Biochemist: The target is S-adenosylmethionine decarboxylase proenzyme from Aquificota: MAKTLGVHIVADFYGCDSEILKSADKMAEVFEGAVKHANLNKLSSYYHQFEPFGATGVVVISESHLSFHTWPEHGYVAIDVYTCGDHENAFKAFDYIVEKLKPEKIEKEVHFRGVVNEEEEVTFCASVG

The starting minibinder is: SSDTNDDEFEALFQEAFKEFDKIRKEARKNNGNPESIKEIHEAFREAFARVERKVHEFLRSNS

Here is the predicted structure of the unmutated complex.
């Protein structure tokens, strides 16, 4: 295990293409693609289409999850990418999403979870309470 | 990976989606400025975390 149990990327995307943000199906293609691109192990996914437009979704992976919530009327997407495994996979998934959604502005926070020193017992990420 | 597990997880996420729908409708009433959206996103994240944790615990104990 690296020096942390997990990485949680919390991001706000502004100025995204509203046509993608309106559609649960299009957002699903982006997030399913991100999971495949980053070699994350998908367990299940759930997407919801809001009326008249907008979408929310989550992809559950063995290492935690990815999620989004769109407000197409503002070109805004709220995004979470959370992994317990190799931190690089979280960033690979995130970069893929950035490439597909092409936001004009990103506000991103990166949180490292379960930081332990090398001599202490390592606690699993979000799957363990 | 079983159909029974998928039905249970879908029901859990449907409850979360109803919560999201309420939050989204409130945001639209408030003219949804970006700062309000960030606060609402934090609430979504917490709701997702509860459901996601249950899903992971269930799948892990079945593996």
């Amino acid at each position: 295990m690296a020096k942390t149990l997990g990485v949680h990327i919390v991001a706000d995307f502004y100025g995204c293409d509203s046509e993608i943000l309106k559609s649960a199906d299009k957002m699903a293609e982006v997030f399913e693609g991100a999971v495949k691109h980053a070699n994350l192990n998908k367990l299940s996914s759930y997407y919801h289409q809001f009326e008249p437009f907008g979408a929310t979704g989550v992809v559950v992976i063995s290492e935690s999850h990815l999620s989004f919530h769109t407000w197409p009327e503002h070109g805004y997407v709220a995004i979470d990418v959370y992994t317990c495994g190799d931190h690089e996979n979280a960033f690979k998934a995130f970069d893929y999403i950035v490439e597909k959604l092409k936001p004009e502005k990103i506000e991103k926070e990166v949180h490292f979870r379960g930081v332990v020193n090398e001599e202490e017992e390592v606690t699993f990420c979000a799957s363990v309470g | 990976s079983s159909d029974t597990n998928d039905d249970e997880f879908e029901a859990l996420f449907q409850e979360a989606f109803k919560e999201f729908d309420k939050i989204r409708k409130e945001a639209r009433k408030n003219n949804g400025n970006p700062e309000s959206i960030k606060e609402i996103h934090e609430a979504f994240r917490e709701a997702f975390a509860r459901v996601e944790r249950k899903v992971h615990e269930f799948l892990r104990s079945n593996s």

All structures and binding outcomes here are computed predictions, with no experiment behind them.

Could His41Ser cost the binder some of its grip on the target?

Structural biologist: No, the predicted grip tightens, and this design becomes the incumbent, the best so far and the base for further replacements. In the binder's second helix, His41 rests on target Ala78, whereas Ser41 hydrogen-bonds to target Trp71. Binder Asp21 and Arg45 also gain hydrogen bonds, though binder Phe44 leaves that tryptophan. The smaller side chain may let the helices settle better.

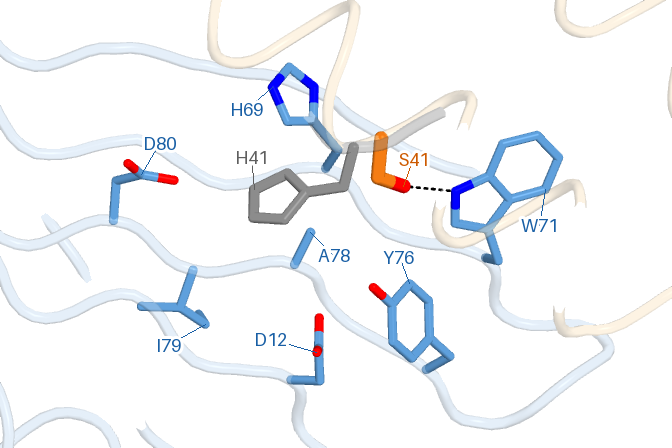
His41Ser, with the old side chain gray, the new one orange, and target residues including Trp71 and Ala78 blue. Dashes in these pictures mark polar contacts in a single prediction; only those that persist from model to model count as bonds in the text.

Biochemist: Is the Ile37Ala design worse at binding than the incumbent?

Structural biologist: Yes, it is predicted to be far worse. Binder Ile37, in the second helix, lies against target Trp71, His74 and Tyr76, and with alanine no reliable bound arrangement emerges. This incumbent seems to need the larger side chain to cover that aromatic patch.

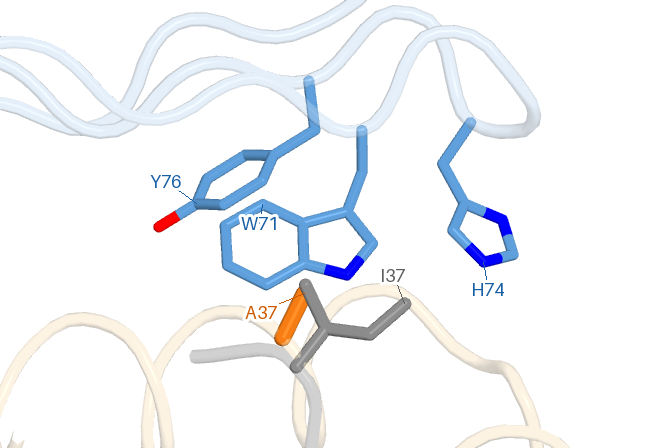
Ile37Ala beside target Trp71, His74 and Tyr76.

Biochemist: Does Ile37Asn reduce binding?

Structural biologist: Yes, it sharply reduces predicted binding, leaving the binder's placement uncertain. Asparagine is nearer isoleucine in size, but its polar amide is probably a poor partner for those rings.

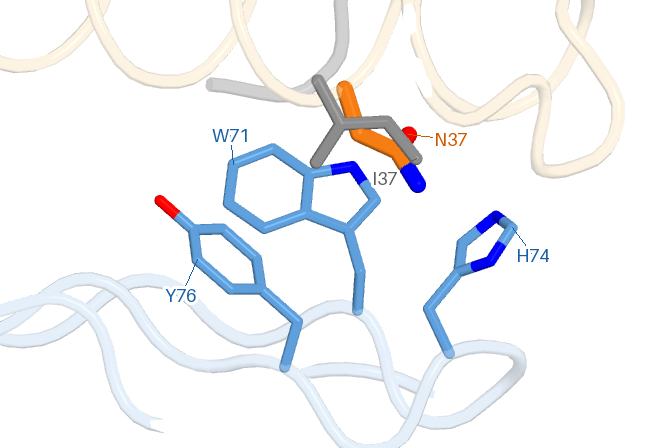
Ile37Asn with target Trp71, His74 and Tyr76.

Biochemist: After Arg45Tyr/His56Tyr, does the binder attach better?

Structural biologist: No, it is predicted to attach far less well, with no dependable docking. Binder Arg45 forms salt bridges with target Asp12 and Asp80 and hydrogen-bonds to the target backbone at Ala11 and Ile79. Farther along the second helix, His56 bonds to the backbone of target Ile61 and Ser62. Tyrosines probably cannot rebuild this network, though the blame can't be divided between them.

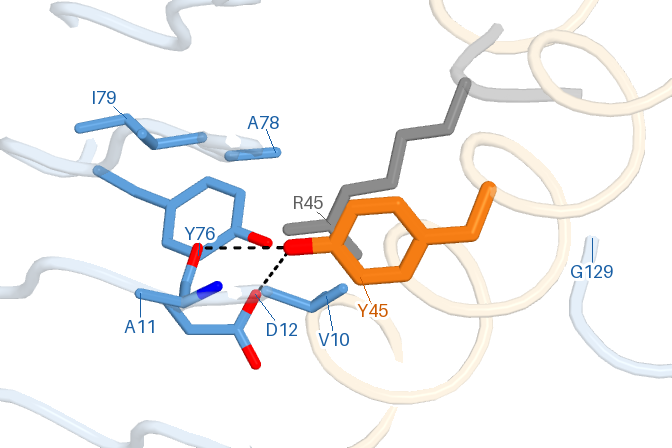
Arg45Tyr with target Val10, Ala11, Asp12 and Ile79.

Biochemist: Does Arg28Thr/Ile37Ala improve recognition of the target?

Structural biologist: No, predicted recognition worsens greatly, and the complex is unresolved. Arg28, in the binder's first helix, reaches the backbone of target Phe53 and pairs with target Glu73; threonine is short and uncharged. But Ile37Ala alone is already very damaging here, so threonine's share is unknown.

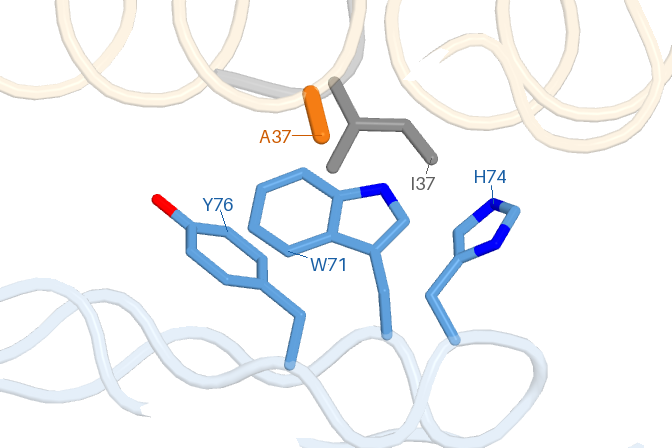
Ile37Ala near target Trp71, His74 and Tyr76.

Biochemist: How is binding affected by Arg24Tyr?

Structural biologist: Negatively, in the prediction. Arg24, in the binder's first helix, lies against target Phe50 and Trp71, hydrogen-bonds to target Thr70's backbone and pairs with target Glu73. A rigid, neutral ring presumably can't do all that, although there is no trustworthy structure to inspect.

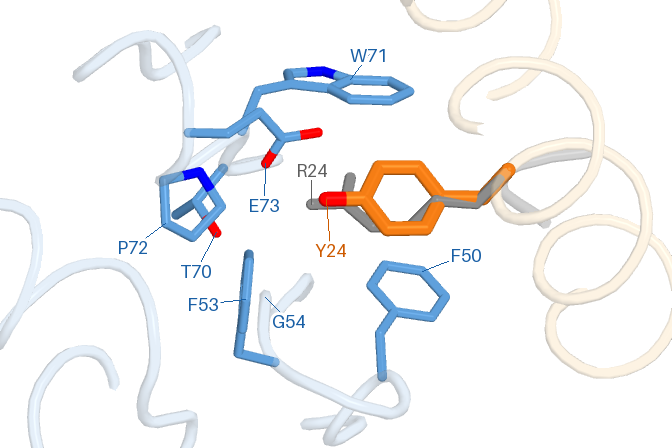
Arg24Tyr among target Phe50, Thr70, Trp71 and Glu73.

Biochemist: Could Ile40Val/Ala49Asn loosen the binder's grip?

Structural biologist: No, the modelled grip stays about as before, and neither replacement is kept. In the binder's second helix, Val40 meets target Trp71 as isoleucine does. Position 49 only grazes target His65, and as asparagine also target Gly129, so little seems to be at stake.

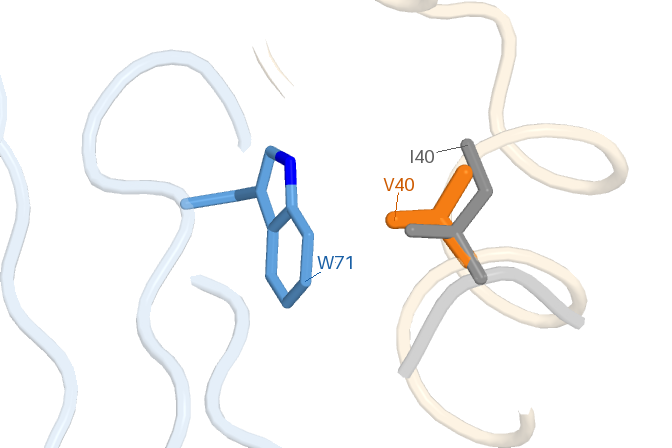
Ile40Val beside target Trp71.

Biochemist: Is the Arg28Tyr design a poorer binder than the incumbent?

Structural biologist: Yes, poorer by prediction, with no clear bound position. Binder Arg28 leans on target Pro52 and Phe53 besides making its backbone bond and salt bridge. Tyrosine could offer packing, but these target loops apparently prefer arginine's flexible reach and polar tip.

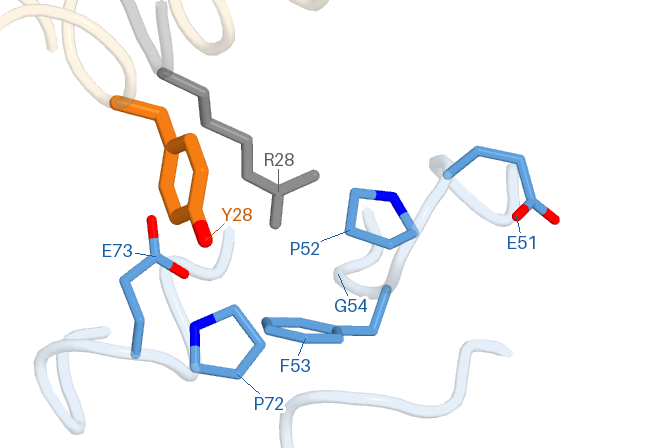
Arg28Tyr with target Pro52, Phe53 and Glu73.

Biochemist: Does Ser41Asp weaken binding?

Structural biologist: Yes, computed binding falls steeply, and the binder can't be placed with confidence. Binder Ser41 offers target Trp71 a small, neutral hydroxyl. Aspartate probably pays for burying a charge there, on a target face that already carries Asp12 and Asp80.

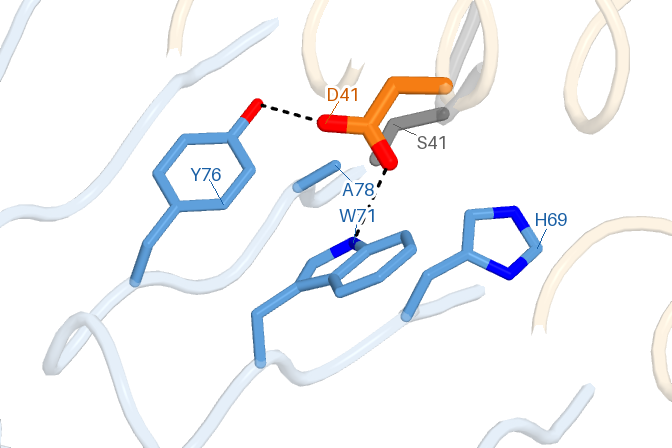
Ser41Asp with target His69, Trp71, Tyr76 and Ala78.

Biochemist: With Pro34Ile, does the binder attach better than before?

Structural biologist: Yes, it is predicted to attach better, and this becomes the incumbent. Pro34, early in the binder's second helix, has no lasting target contact, while isoleucine rests on target Tyr14 and Tyr76. Binder Lys38 also trades a salt bridge with target Asp12 for a hydrogen bond to target Tyr14. Wider hydrophobic coverage is the likely benefit.

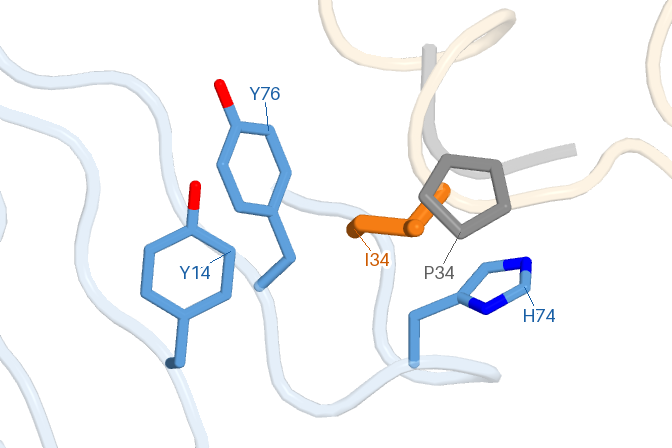
Pro34Ile beside target Tyr14, His74 and Tyr76.

Biochemist: Does Glu52Asp confer better recognition?

Structural biologist: Yes, predicted recognition improves, and the replacement is kept. In the binder's second helix, either acid touches target Ser64 and His65, but aspartate also hydrogen-bonds to them. The shorter chain seems to position the same charge more suitably.

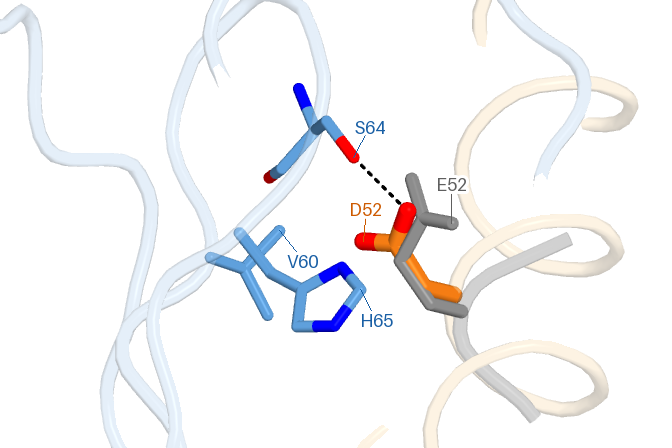
Glu52Asp with target Val60, Ser64 and His65.

Biochemist: What does Leu59Phe do to binding?

Structural biologist: It lowers predicted binding. Leu59, near the end of the binder's second helix, only brushes target Leu43. Phenylalanine makes fuller contact, and binder Lys38 regains its salt bridge with target Asp12, so the contacts don't explain the decline.

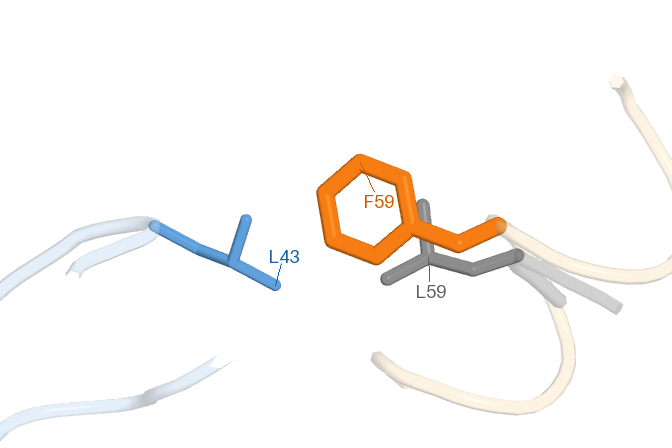
Leu59Phe beside target Leu43.

Biochemist: Could Arg24Asn cost the binder some grip?

Structural biologist: Yes, the predicted grip loosens greatly. Asparagine still touches target Phe50 but loses target Trp71 and the bond to target Thr70's backbone. Binder Arg45 also loses its bond to target Ile79. Asparagine can donate hydrogen bonds, but is probably too short here.

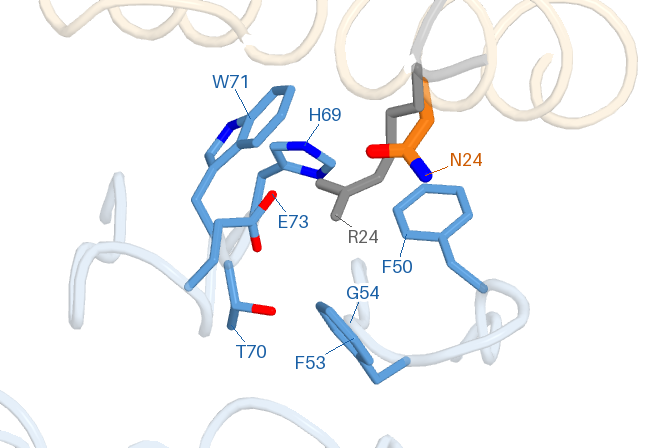
Arg24Asn with target Phe50, Thr70 and Trp71.

Biochemist: Is Arg24Asp/Val55Ile worse at binding than the incumbent?

Structural biologist: Yes, far worse in the prediction. Binder Asp24 retains only target Phe50, and first-helix neighbours Phe17, Phe20 and Asp21 each lose some packing. In the second helix, Ile55 sits against target Val60, which valine merely skims. Given the other replacements at 24, I suspect the missing arginine, but this pair doesn't isolate it.

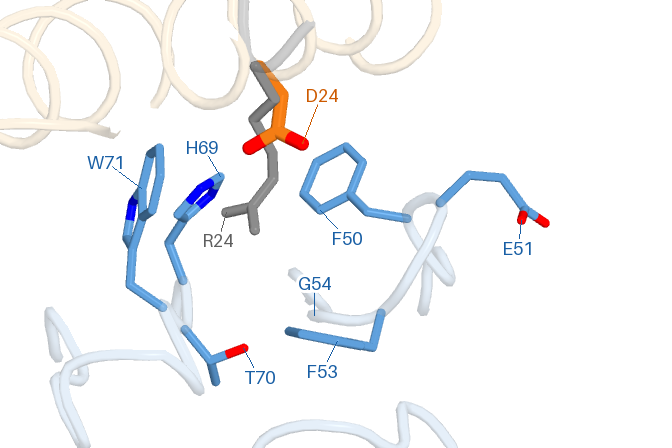
Arg24Asp with target Phe50, Thr70 and Trp71.

Biochemist: Does Phe9Ile/Ile37Ala reduce binding?

Structural biologist: No, it increases predicted binding, and both replacements enter the incumbent. In the binder's first helix, Ile9 settles on target Tyr46, which Phe9 hardly reaches in the preceding incumbent. Binder Ala37 keeps target Trp71 and Tyr76 but gives up His74, and binder Ala27 loses touch with that tryptophan. Perhaps binder Ile34 now covers enough of the aromatic patch to make alanine tolerable. Neither replacement can be credited alone.

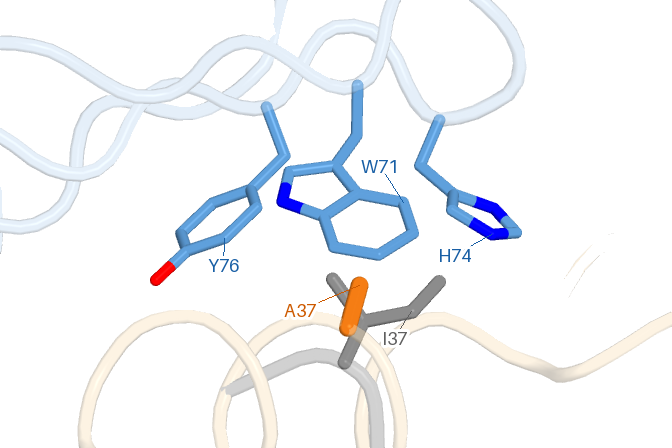
Ile37Ala among target Trp71, His74 and Tyr76.

Biochemist: On this incumbent, does Arg24Asn make the binder attach better?

Structural biologist: No, it is expected to attach less well. Again the contacts with target Trp71 and Thr70 go, while binder Arg28 shifts its packing from target Pro52 to Phe53. Arginine's reach still appears to matter.

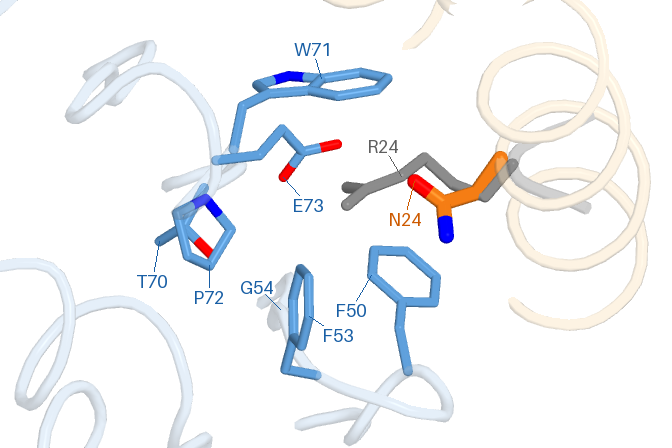
Arg24Asn near target Phe50, Phe53, Thr70 and Trp71.

Biochemist: Does Phe48Lys improve recognition?

Structural biologist: No, modelled recognition is much worse. Phe48, in the binder's second helix, covers target Gly57, Val58, Ser67 and His69. Lysine retains only Val58 and Ser67, and binder Phe20, Arg28 and Arg45 lose some packing. A flat ring probably suits these strands better than a flexible, charged chain.

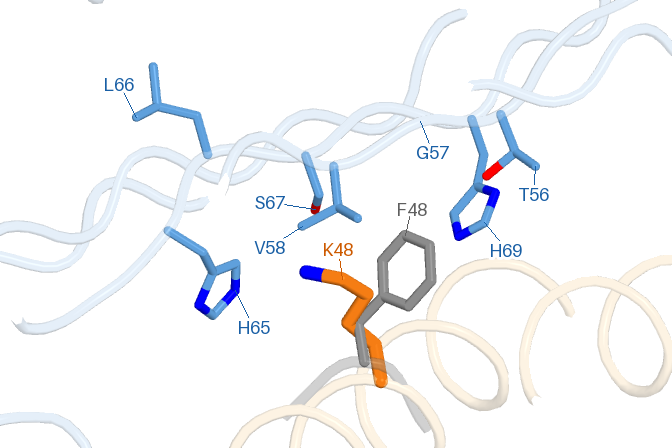
Phe48Lys with target Gly57, Val58, Ser67 and His69.

Biochemist: How is binding affected by Phe48His?

Structural biologist: Very negatively, by prediction. Histidine gains a hydrogen bond to target Thr56 but keeps packing only against target Val58, and binder Asp52 loses its bond to target Ser64. A ring alone seems insufficient without phenylalanine's size and hydrophobicity.

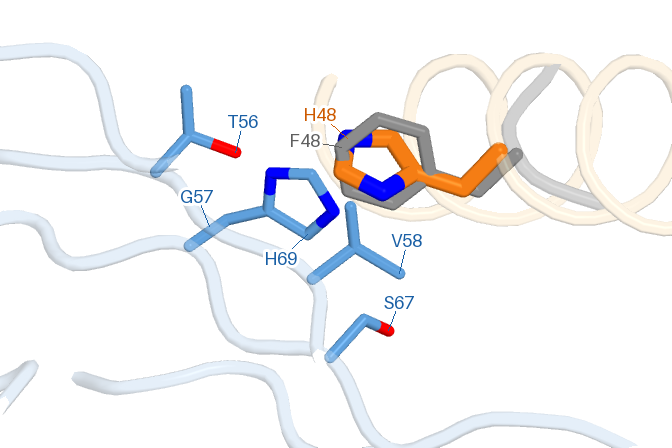
Phe48His with target Thr56, Val58, Ser67 and His69.

Biochemist: Could Asp21Glu/Arg28Ile weaken the grip?

Structural biologist: Yes, the predicted grip loosens. Binder Glu21 keeps the hydrogen bond to target His48 and contact with target Phe50, but no longer packs against the histidine. Binder Ile28 loses target Pro52 and Phe53 and just grazes Glu73. Binder Arg24 switches from target Thr70 to Phe53 and Glu73, while binder Phe44 and Arg45 lose contacts. The rearrangement apparently fails to compensate, and either replacement could be responsible.

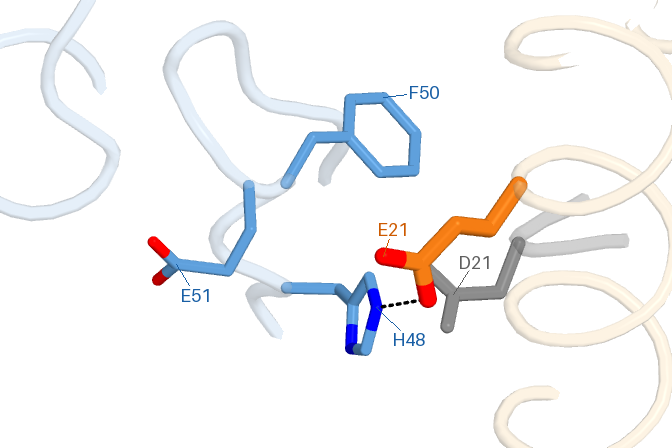
Asp21Glu beside target His48, Phe50 and Glu51.

Biochemist: Which design is best overall?

Structural biologist: The one carrying Phe9Ile/Pro34Ile/Ile37Ala/His41Ser/Glu52Asp, which is predicted to bind far better than the start, with a confidently modelled interface: SSDTNDDEIEALFQEAFKEFDKIRKEARKNNGNIESAKEISEAFREAFARVDRKVHEFLRSNS

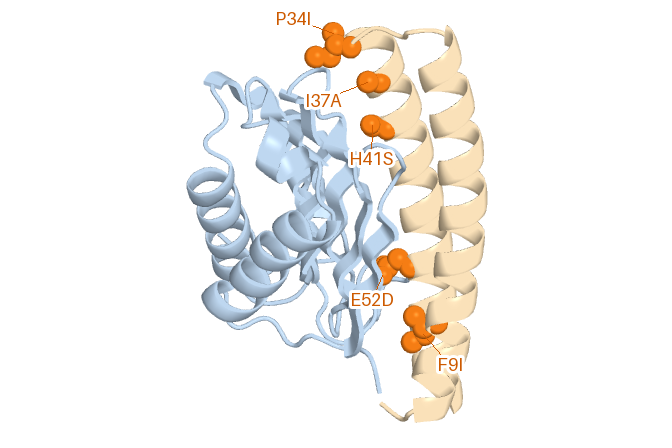
The final complex, with the target pale blue, the binder pale orange and side chains that differ from the start as orange spheres.

Biochemist: What does this target want from a binder?

Structural biologist: The predictions favor hydrophobic cover for its strands and exposed rings. On the binder, that means phenylalanine at 48, isoleucine at 34 against target Tyr14 and Tyr76, and aliphatic side chains at 37 and 40 against target Trp71. Binder Ile9, Phe13, Phe17, Phe20 and Phe44 extend that surface, though none is varied alone.

They also favor polar side chains of suitable length on the binder: arginines at 24 and 28 to reach the target backbone, a small neutral serine at 41, and aspartate over glutamate at 52. Binder Arg45, facing target Asp12 and Asp80, and binder His56 look worth keeping, though they are only replaced together.

They disfavor lysine or histidine at binder position 48, aspartate at 41, asparagine at 37, tyrosine at 24 or 28, a short side chain at 24, and phenylalanine at 59. Alanine at 37 depends on context: it is very costly in an early design yet present in the best, so a replacement has to be judged with the rest of the interface in place.